The target was an HPt domain-containing protein from Bacteroidota.

Target sequence: MIDRETFSMTYDNFDKEVVVEIIDIFIAEYADRMAAIKKAIDERNFDGLNKCSHSLKGVVANFYDDTTHHLARQLEMKGKEEVIDGAEEIFLDLKAAAGSLLEELKDLRVQYV

Starting nanobody, numbered sequentially along the chain: QVQLVESGGGLVQPGGSLRLSCAASGFTIDVVPMSWVRQAPGEGFEWVSSIFPGGLTVDGDSAKGRFTTSRDDAKNTLYLQMSNLQPEDTGVYYCATGGPKKRGSGGTSWGQGTQVTVSS

This is the structural model for those sequences.
């Protein structure tokens, strides 16, 4: 869930077109990011899991969604520590949280067009 | 305490290049938007570019095709690589937390700036 107050305070300092661009890039990349993380888990590709999760964690920081950010960080650590146990369960939670984030961003975007 | 210190400015001929640095302390630069803003003598502030968490950059019109914004998270340092500099690029260059619209607002910090002069 987006911290709407923090989001608004941060992005009041930018032109609305900048905010729309950041949202649209996340929407466009979402499916590929989820697929890459899932593939890394399935293949036990720890370096890939670390890097893809780190990248998602970074991008999600733009939106002030602590739940999605924390889940991405947990998978990043799984990759760094080369521990696969629990990774699929965390991924399912991440997919649910990031899916909700995606829908919140589509709604929030309307305020910036 | 948040501090931003710009460096790397100087005198350069038209067509030349400079790399500006912004050393940050008191926070981690990869978790907030960061911006480059400039001010020509007697003018208002002009947004140059911003870099966002995750590495996305968005450039203002004056920067497109000539300037590249980047950061080094290990050094907690923001960079502006400027190329093909022209006299109209002359001014004081600032780095800032957040966006360009509200200097000194709650949650935003600006450095003291570094002078860039482009002259024959």

All structures and outcomes described here are computed predictions, plausible but not verified by measurement.

## Variant 1: G99T

The replacement G99T, in CDR3 of the starting nanobody, was predicted to impair binding. Glycine had only grazed target N13 and F14, whereas threonine packed against F14 and the binder shifted its pose. Binder L56 exchanged target I22 for V59, while binder P33 and F52 lost their contacts with target T10 and Y11, respectively. The branched side chain apparently found room only at the expense of packing elsewhere, and the starting design remained the current lead.

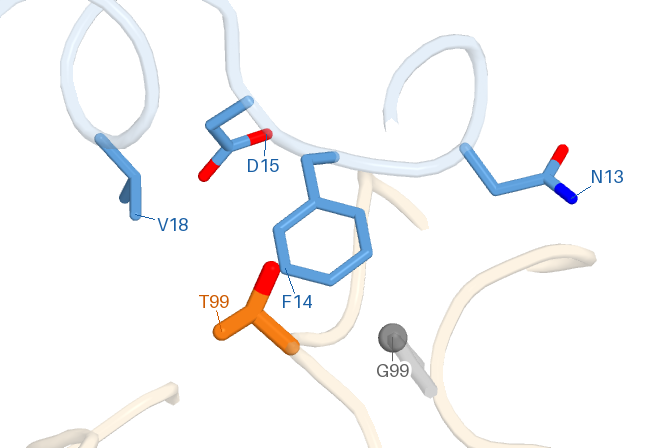
G99T, with the old residue in gray, the new side chain in orange, and target N13, F14, D15 and V18 in blue. In every panel, a dashed line is a polar contact in that particular model; some don't hold up in repeat predictions, and the text doesn't count them.

## Variant 2: P33W

Predicted affinity fell sharply with P33W in CDR1. The compact proline ring had rested against target T10 and F14, but with tryptophan the binder could not be placed reliably on the target. The indole was probably too large for this site, although the loss of proline's backbone constraint may also have mattered.

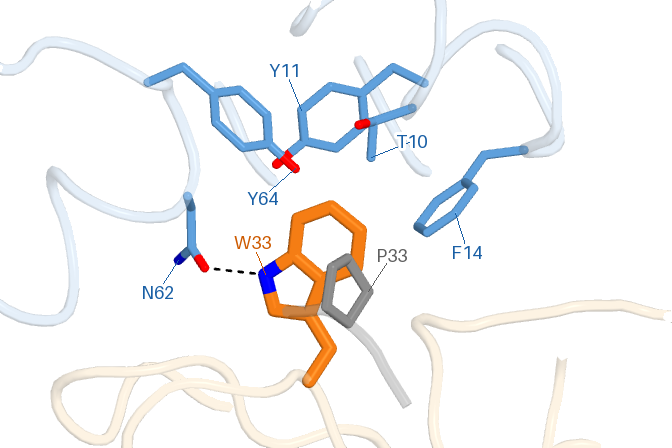
P33W, shown with target T10, Y11, F14, N62 and Y64.

## Variant 3: K101N

In CDR3, K101N left predicted affinity essentially unchanged. Lysine had packed against target N13, F14 and D15 and formed a salt bridge with D15. Asparagine kept the packing and the backbone-to-backbone hydrogen bond with N13, and added hydrogen bonds to D15 and the N13 backbone, while binder K102 gained a salt bridge to target D12. These polar contacts may have offset what was lost. The replacement was not carried forward.

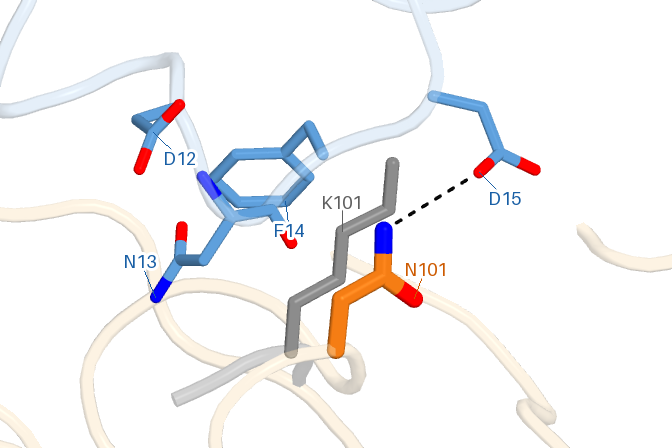
K101N beside target D12, N13, F14 and D15.

## Variant 4: S50E

S50E, in CDR2, was predicted to impair binding severely. Serine had made only marginal contact with target F14, and the glutamate variant gave no dependable binding pose. A longer, charged side chain next to a phenyl ring would plausibly crowd the interface and shed water without finding a polar partner.

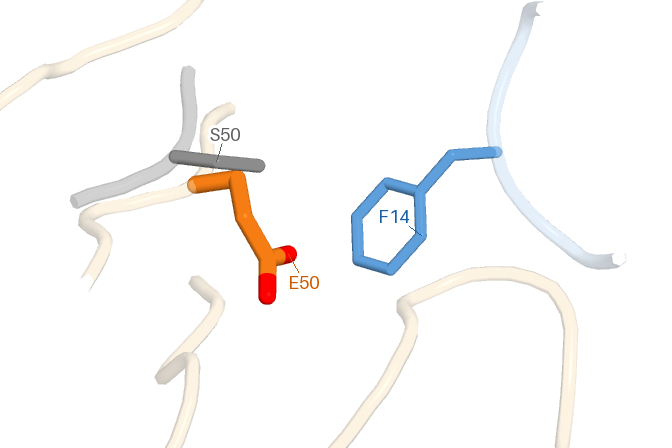
S50E and target F14.

## Variant 5: P53E

The CDR2 replacement P53E made no appreciable difference to predicted binding. Like proline, glutamate packed against target A61 and hydrogen-bonded through its backbone to target N62. Packing against N62 was lost, while binder framework residue W47 gained contact with target V18. The position may have tolerated a charge partly because its hydrogen bond did not involve the side chain. The current lead kept its proline.

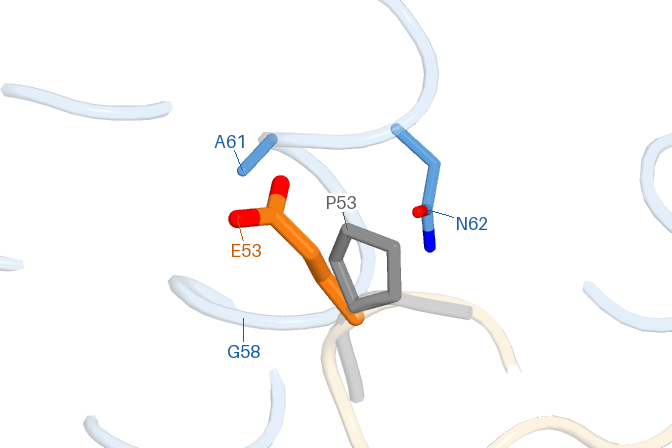
P53E near target G58, A61 and N62.

## Variant 6: V58L

Predicted affinity rose with V58L in CDR2 of the binder. Valine had packed against target V18, whereas the longer leucine reached E21, about one turn along the same target helix. Binder L56 meanwhile lost its contact with target I22. Leucine may have fitted the helix surface better by lying against the nonpolar stem of the glutamate, although the exchange of contacts alone did not clearly explain the gain. This variant became the current lead.

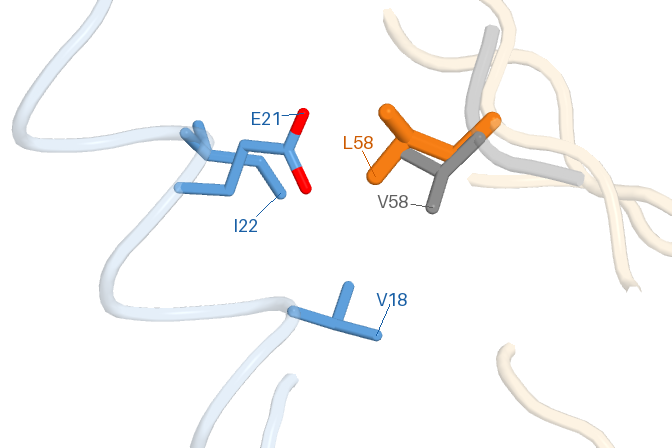
V58L alongside target V18, E21 and I22.

## Variant 7: K102R

Introduced into CDR3 of the V58L design, K102R was predicted to neither improve nor impair binding. Lysine had brushed target N13, and arginine made similarly faint contact with target D12 and N13. Binder P53 ceased to pack against target A61. Exchanging one long, positive side chain for another at a loosely engaged position seemed to matter little, and lysine was retained.

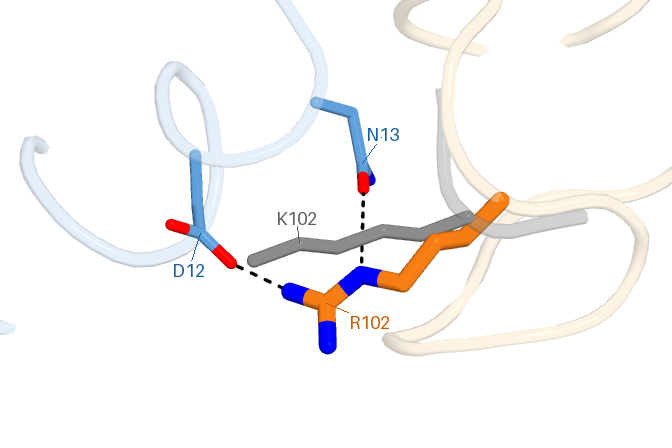
K102R with target D12 and N13.

## Variant 8: G99T

When G99T was made in the V58L background, predicted affinity fell steeply. Threonine again turned a glancing contact with target F14 into packing, but the adjacent binder P100 lost its own contact with that ring. In CDR2, the backbone hydrogen bonds from binder P53 to target N62 and from binder G54 to target G58 also disappeared. Added bulk in CDR3 thus appeared to disturb a second loop as well, and the current lead stood.

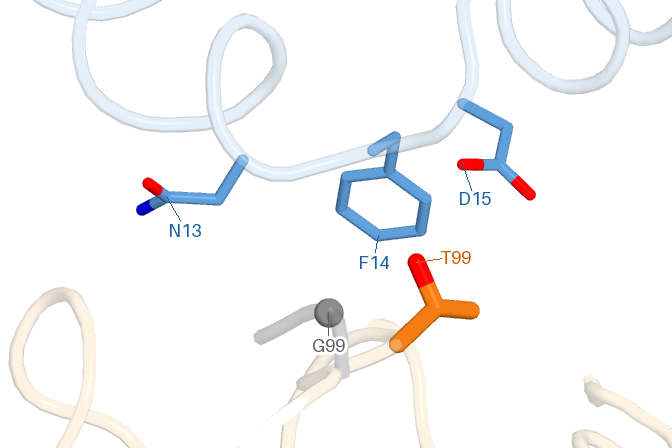
G99T in the V58L background, with target N13, F14 and D15.

## Variant 9: S105R

Predicted affinity held level with S105R in CDR3. Serine had lain just within reach of target N13, and arginine made no persistent contact with the target, although binder K102 gained packing against N13. The long side chain was probably accommodated in solvent, where its charge contributed little. The replacement was not adopted.

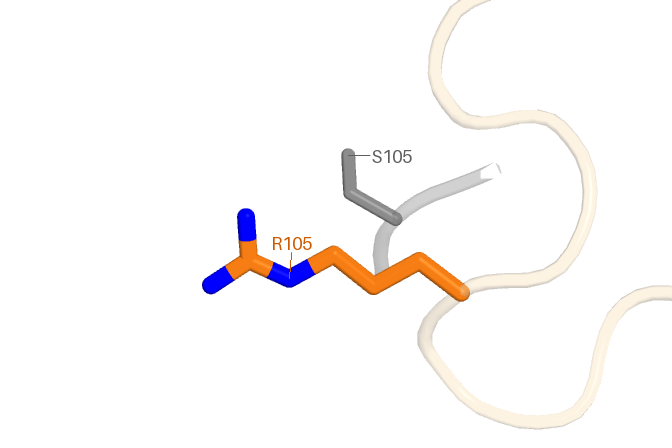
S105R, with no target residue near enough to be drawn.

## Variant 10: S35L

The CDR1 replacement S35L was predicted to impair binding greatly. The small serine had only skimmed target F14, and with leucine no reliable arrangement of the complex emerged. Leucine is ordinarily a good partner for a phenyl ring, so the result suggested a lack of space, or a structural role for the serine hydroxyl within the nanobody.

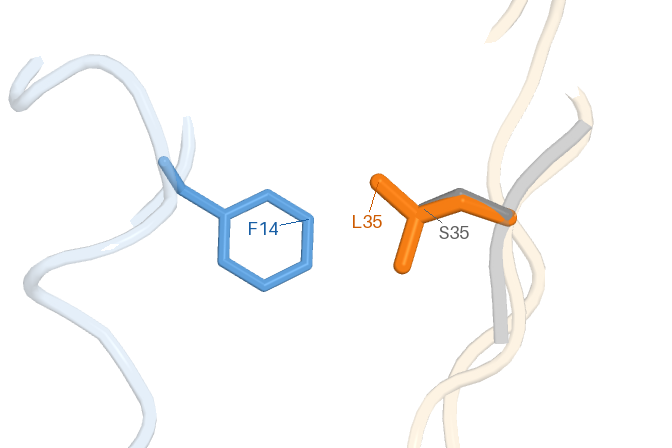
S35L laid onto the pose of the earlier design, with target F14.

## Variant 11: P53L

P53L, in CDR2, was predicted to improve binding. Leucine preserved the packing against target A61 and the backbone hydrogen bond to target N62, though it no longer packed against N62, and binder G54 lost its backbone bond to target G58. The gains lay elsewhere: binder W47 met target V18, and binder L56 and L58 both packed against target I22.

Releasing the proline constraint may have let CDR2 settle against this hydrophobic helix face. Since glutamate had been neutral in the starting background, leucine's nonpolar character or the presence of V58L probably contributed too. The design carrying V58L and P53L became the current lead.

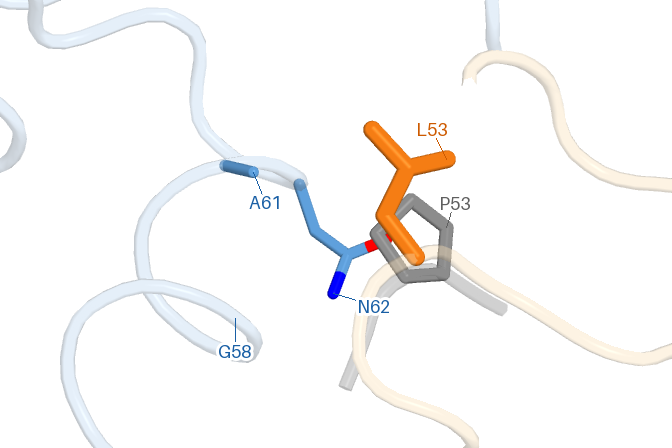
P53L next to target G58, A61 and N62.

## Variant 12: S35V

With S35V in CDR1 of the new lead, predicted affinity fell markedly. Valine packed against target F14, which serine had scarcely reached, but binder G99 lost the backbone hydrogen bond that it made to target N13 in the current lead. Even a modest nonpolar side chain at this position seemed to interfere with the seating of CDR3, and the variant was set aside.

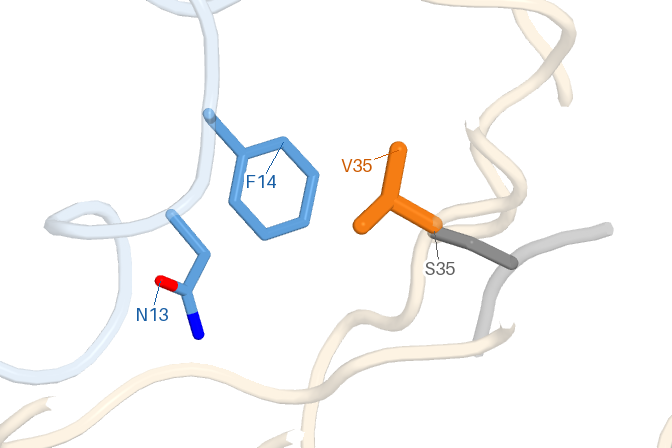
S35V with target N13 and F14.

## Variant 13: S35I

At the same position, S35I brought a large fall in predicted affinity. Isoleucine packed against target F14 and the pose moved, bringing binder P33 against target Y11, and binder F52 and L53 against target N62. In CDR3, however, G99 and K101 lost their backbone hydrogen bonds to target N13, and P100 came away from F14. Taken together, leucine, valine and isoleucine suggested that position 35 needed to remain small, polar or both.

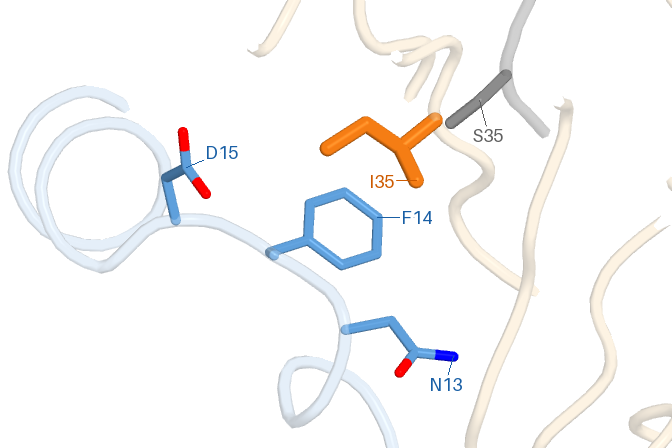
S35I, shown with target N13, F14 and D15.

## Variant 14: G98W

G98W, in CDR3, was predicted to impair binding substantially. Where glycine had made little contact, tryptophan packed against target N13 and F14, and binder L53 gained packing against target N62. Yet binder G99 and K101 both lost their backbone hydrogen bonds to N13. Such bonds require close approach and suitable geometry, so the indole probably propped the loop away from its partner.

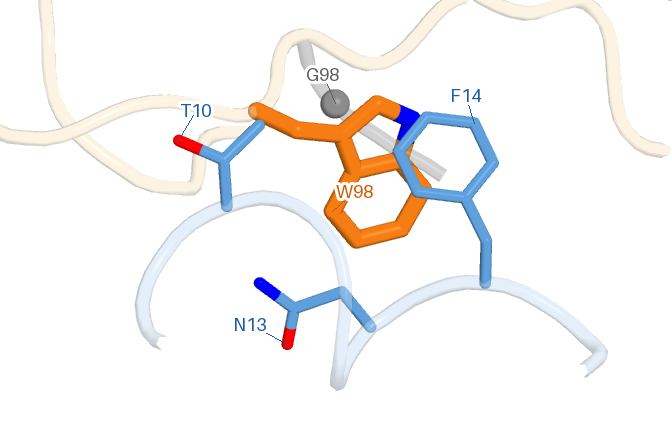
G98W among target T10, N13 and F14.

## Variant 15: F52S

Predicted affinity fell far below that of the current lead with F52S in CDR2. Phenylalanine had packed against target Y11, F14 and I22, bridging a hydrophobic patch formed by a loop and the helices on either side. Serine was too short and polar to offer comparable packing, and the variant had no well-defined pose. Binder F52 was therefore likely a central anchor.

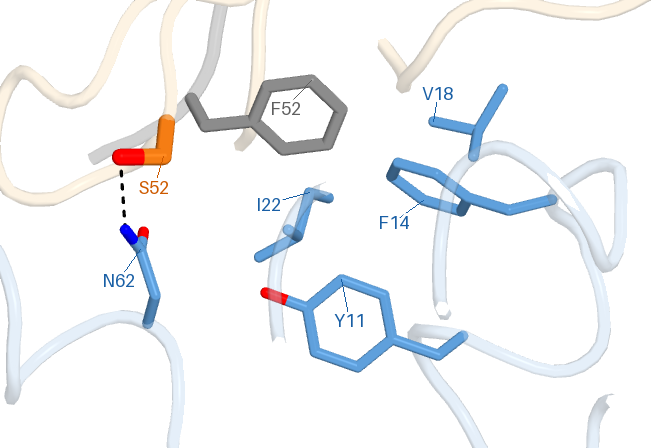
F52S with target Y11, F14, V18, I22 and N62.

## Variant 16: G99T

In the design carrying V58L and P53L, G99T was predicted to impair binding severely. Glycine had formed a backbone hydrogen bond to target N13, whereas threonine only grazed target N13 and F14. The salt bridge between binder K102 and target D12 was lost as well. Threonine had now been unfavorable in three backgrounds, suggesting that CDR3 relied on the small size or conformational freedom of glycine here.

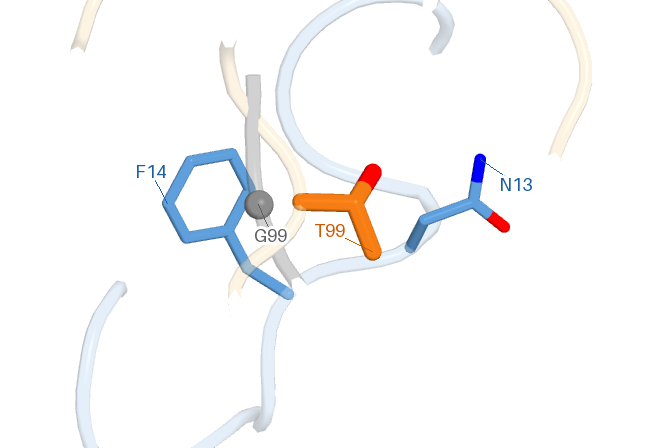
G99T in the V58L and P53L background, with target N13 and F14.

## Variant 17: L53Y

Predicted affinity fell with the CDR2 replacement L53Y. Tyrosine retained leucine's packing against target A61 and its backbone hydrogen bond to target N62, and added packing against N62 and Y64. Binder L56, however, lost contact with target I25. The larger ring may have drawn CDR2 away from that helix, at a cost that the new contacts did not repay. Leucine was kept.

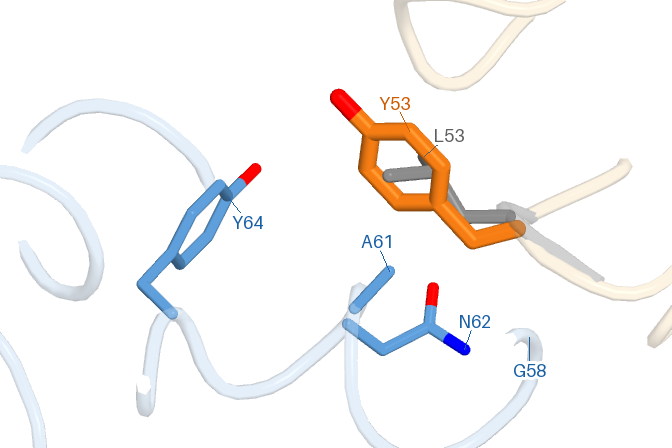
L53Y beside target G58, A61, N62 and Y64.

## The final design and the preferences of the target

The best design combined V58L and P53L. Its interface was modelled with confidence, and its predicted affinity was far above that of the starting nanobody.

Final sequence: QVQLVESGGGLVQPGGSLRLSCAASGFTIDVVPMSWVRQAPGEGFEWVSSIFLGGLTLDGDSAKGRFTTSRDDAKNTLYLQMSNLQPEDTGVYYCATGGPKKRGSGGTSWGQGTQVTVSS

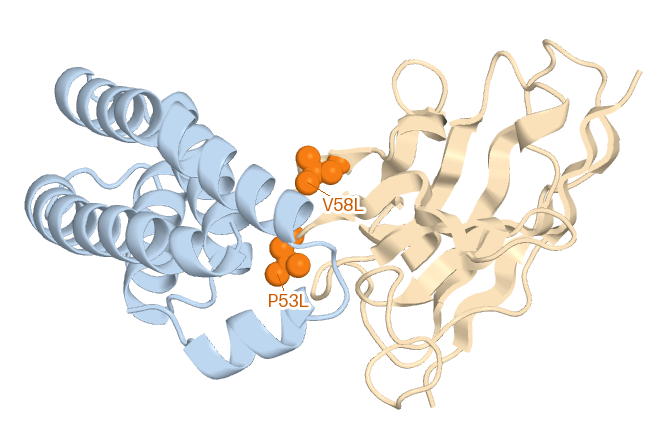
The final complex, with the target in pale blue, the binder in pale orange, and the side chains introduced by P53L and V58L as orange spheres.

The predictions favored a binder that covered the target's hydrophobic patch with closely fitting nonpolar side chains. The aromatic binder F52 lay against target Y11, F14 and I22, while the compact binder prolines P33 and P100 also met F14. Binder W47, L56 and L58 together covered the target helix bearing V18, E21, I22 and I25, with leucine preferred over valine at position 58. Against target A61, leucine was the most favorable residue tried at binder position 53.

Along the target's polar stretch, the predictions favored a close approach by CDR3, with backbone hydrogen bonds from binder G99 and K101 to target N13. Binder K101 and K102 formed salt bridges to target D15 and D12, respectively, although asparagine at 101 and arginine at 102 had been tolerated in earlier backgrounds.

The changes to avoid were removal of the aromatic ring at binder position 52 and added bulk around target N13 and F14. There the predictions favored keeping proline at binder position 33, serine at 35 and 50, and glycine at 98 and 99. Every larger residue tried at these positions lowered predicted affinity, even when it made new contacts of its own.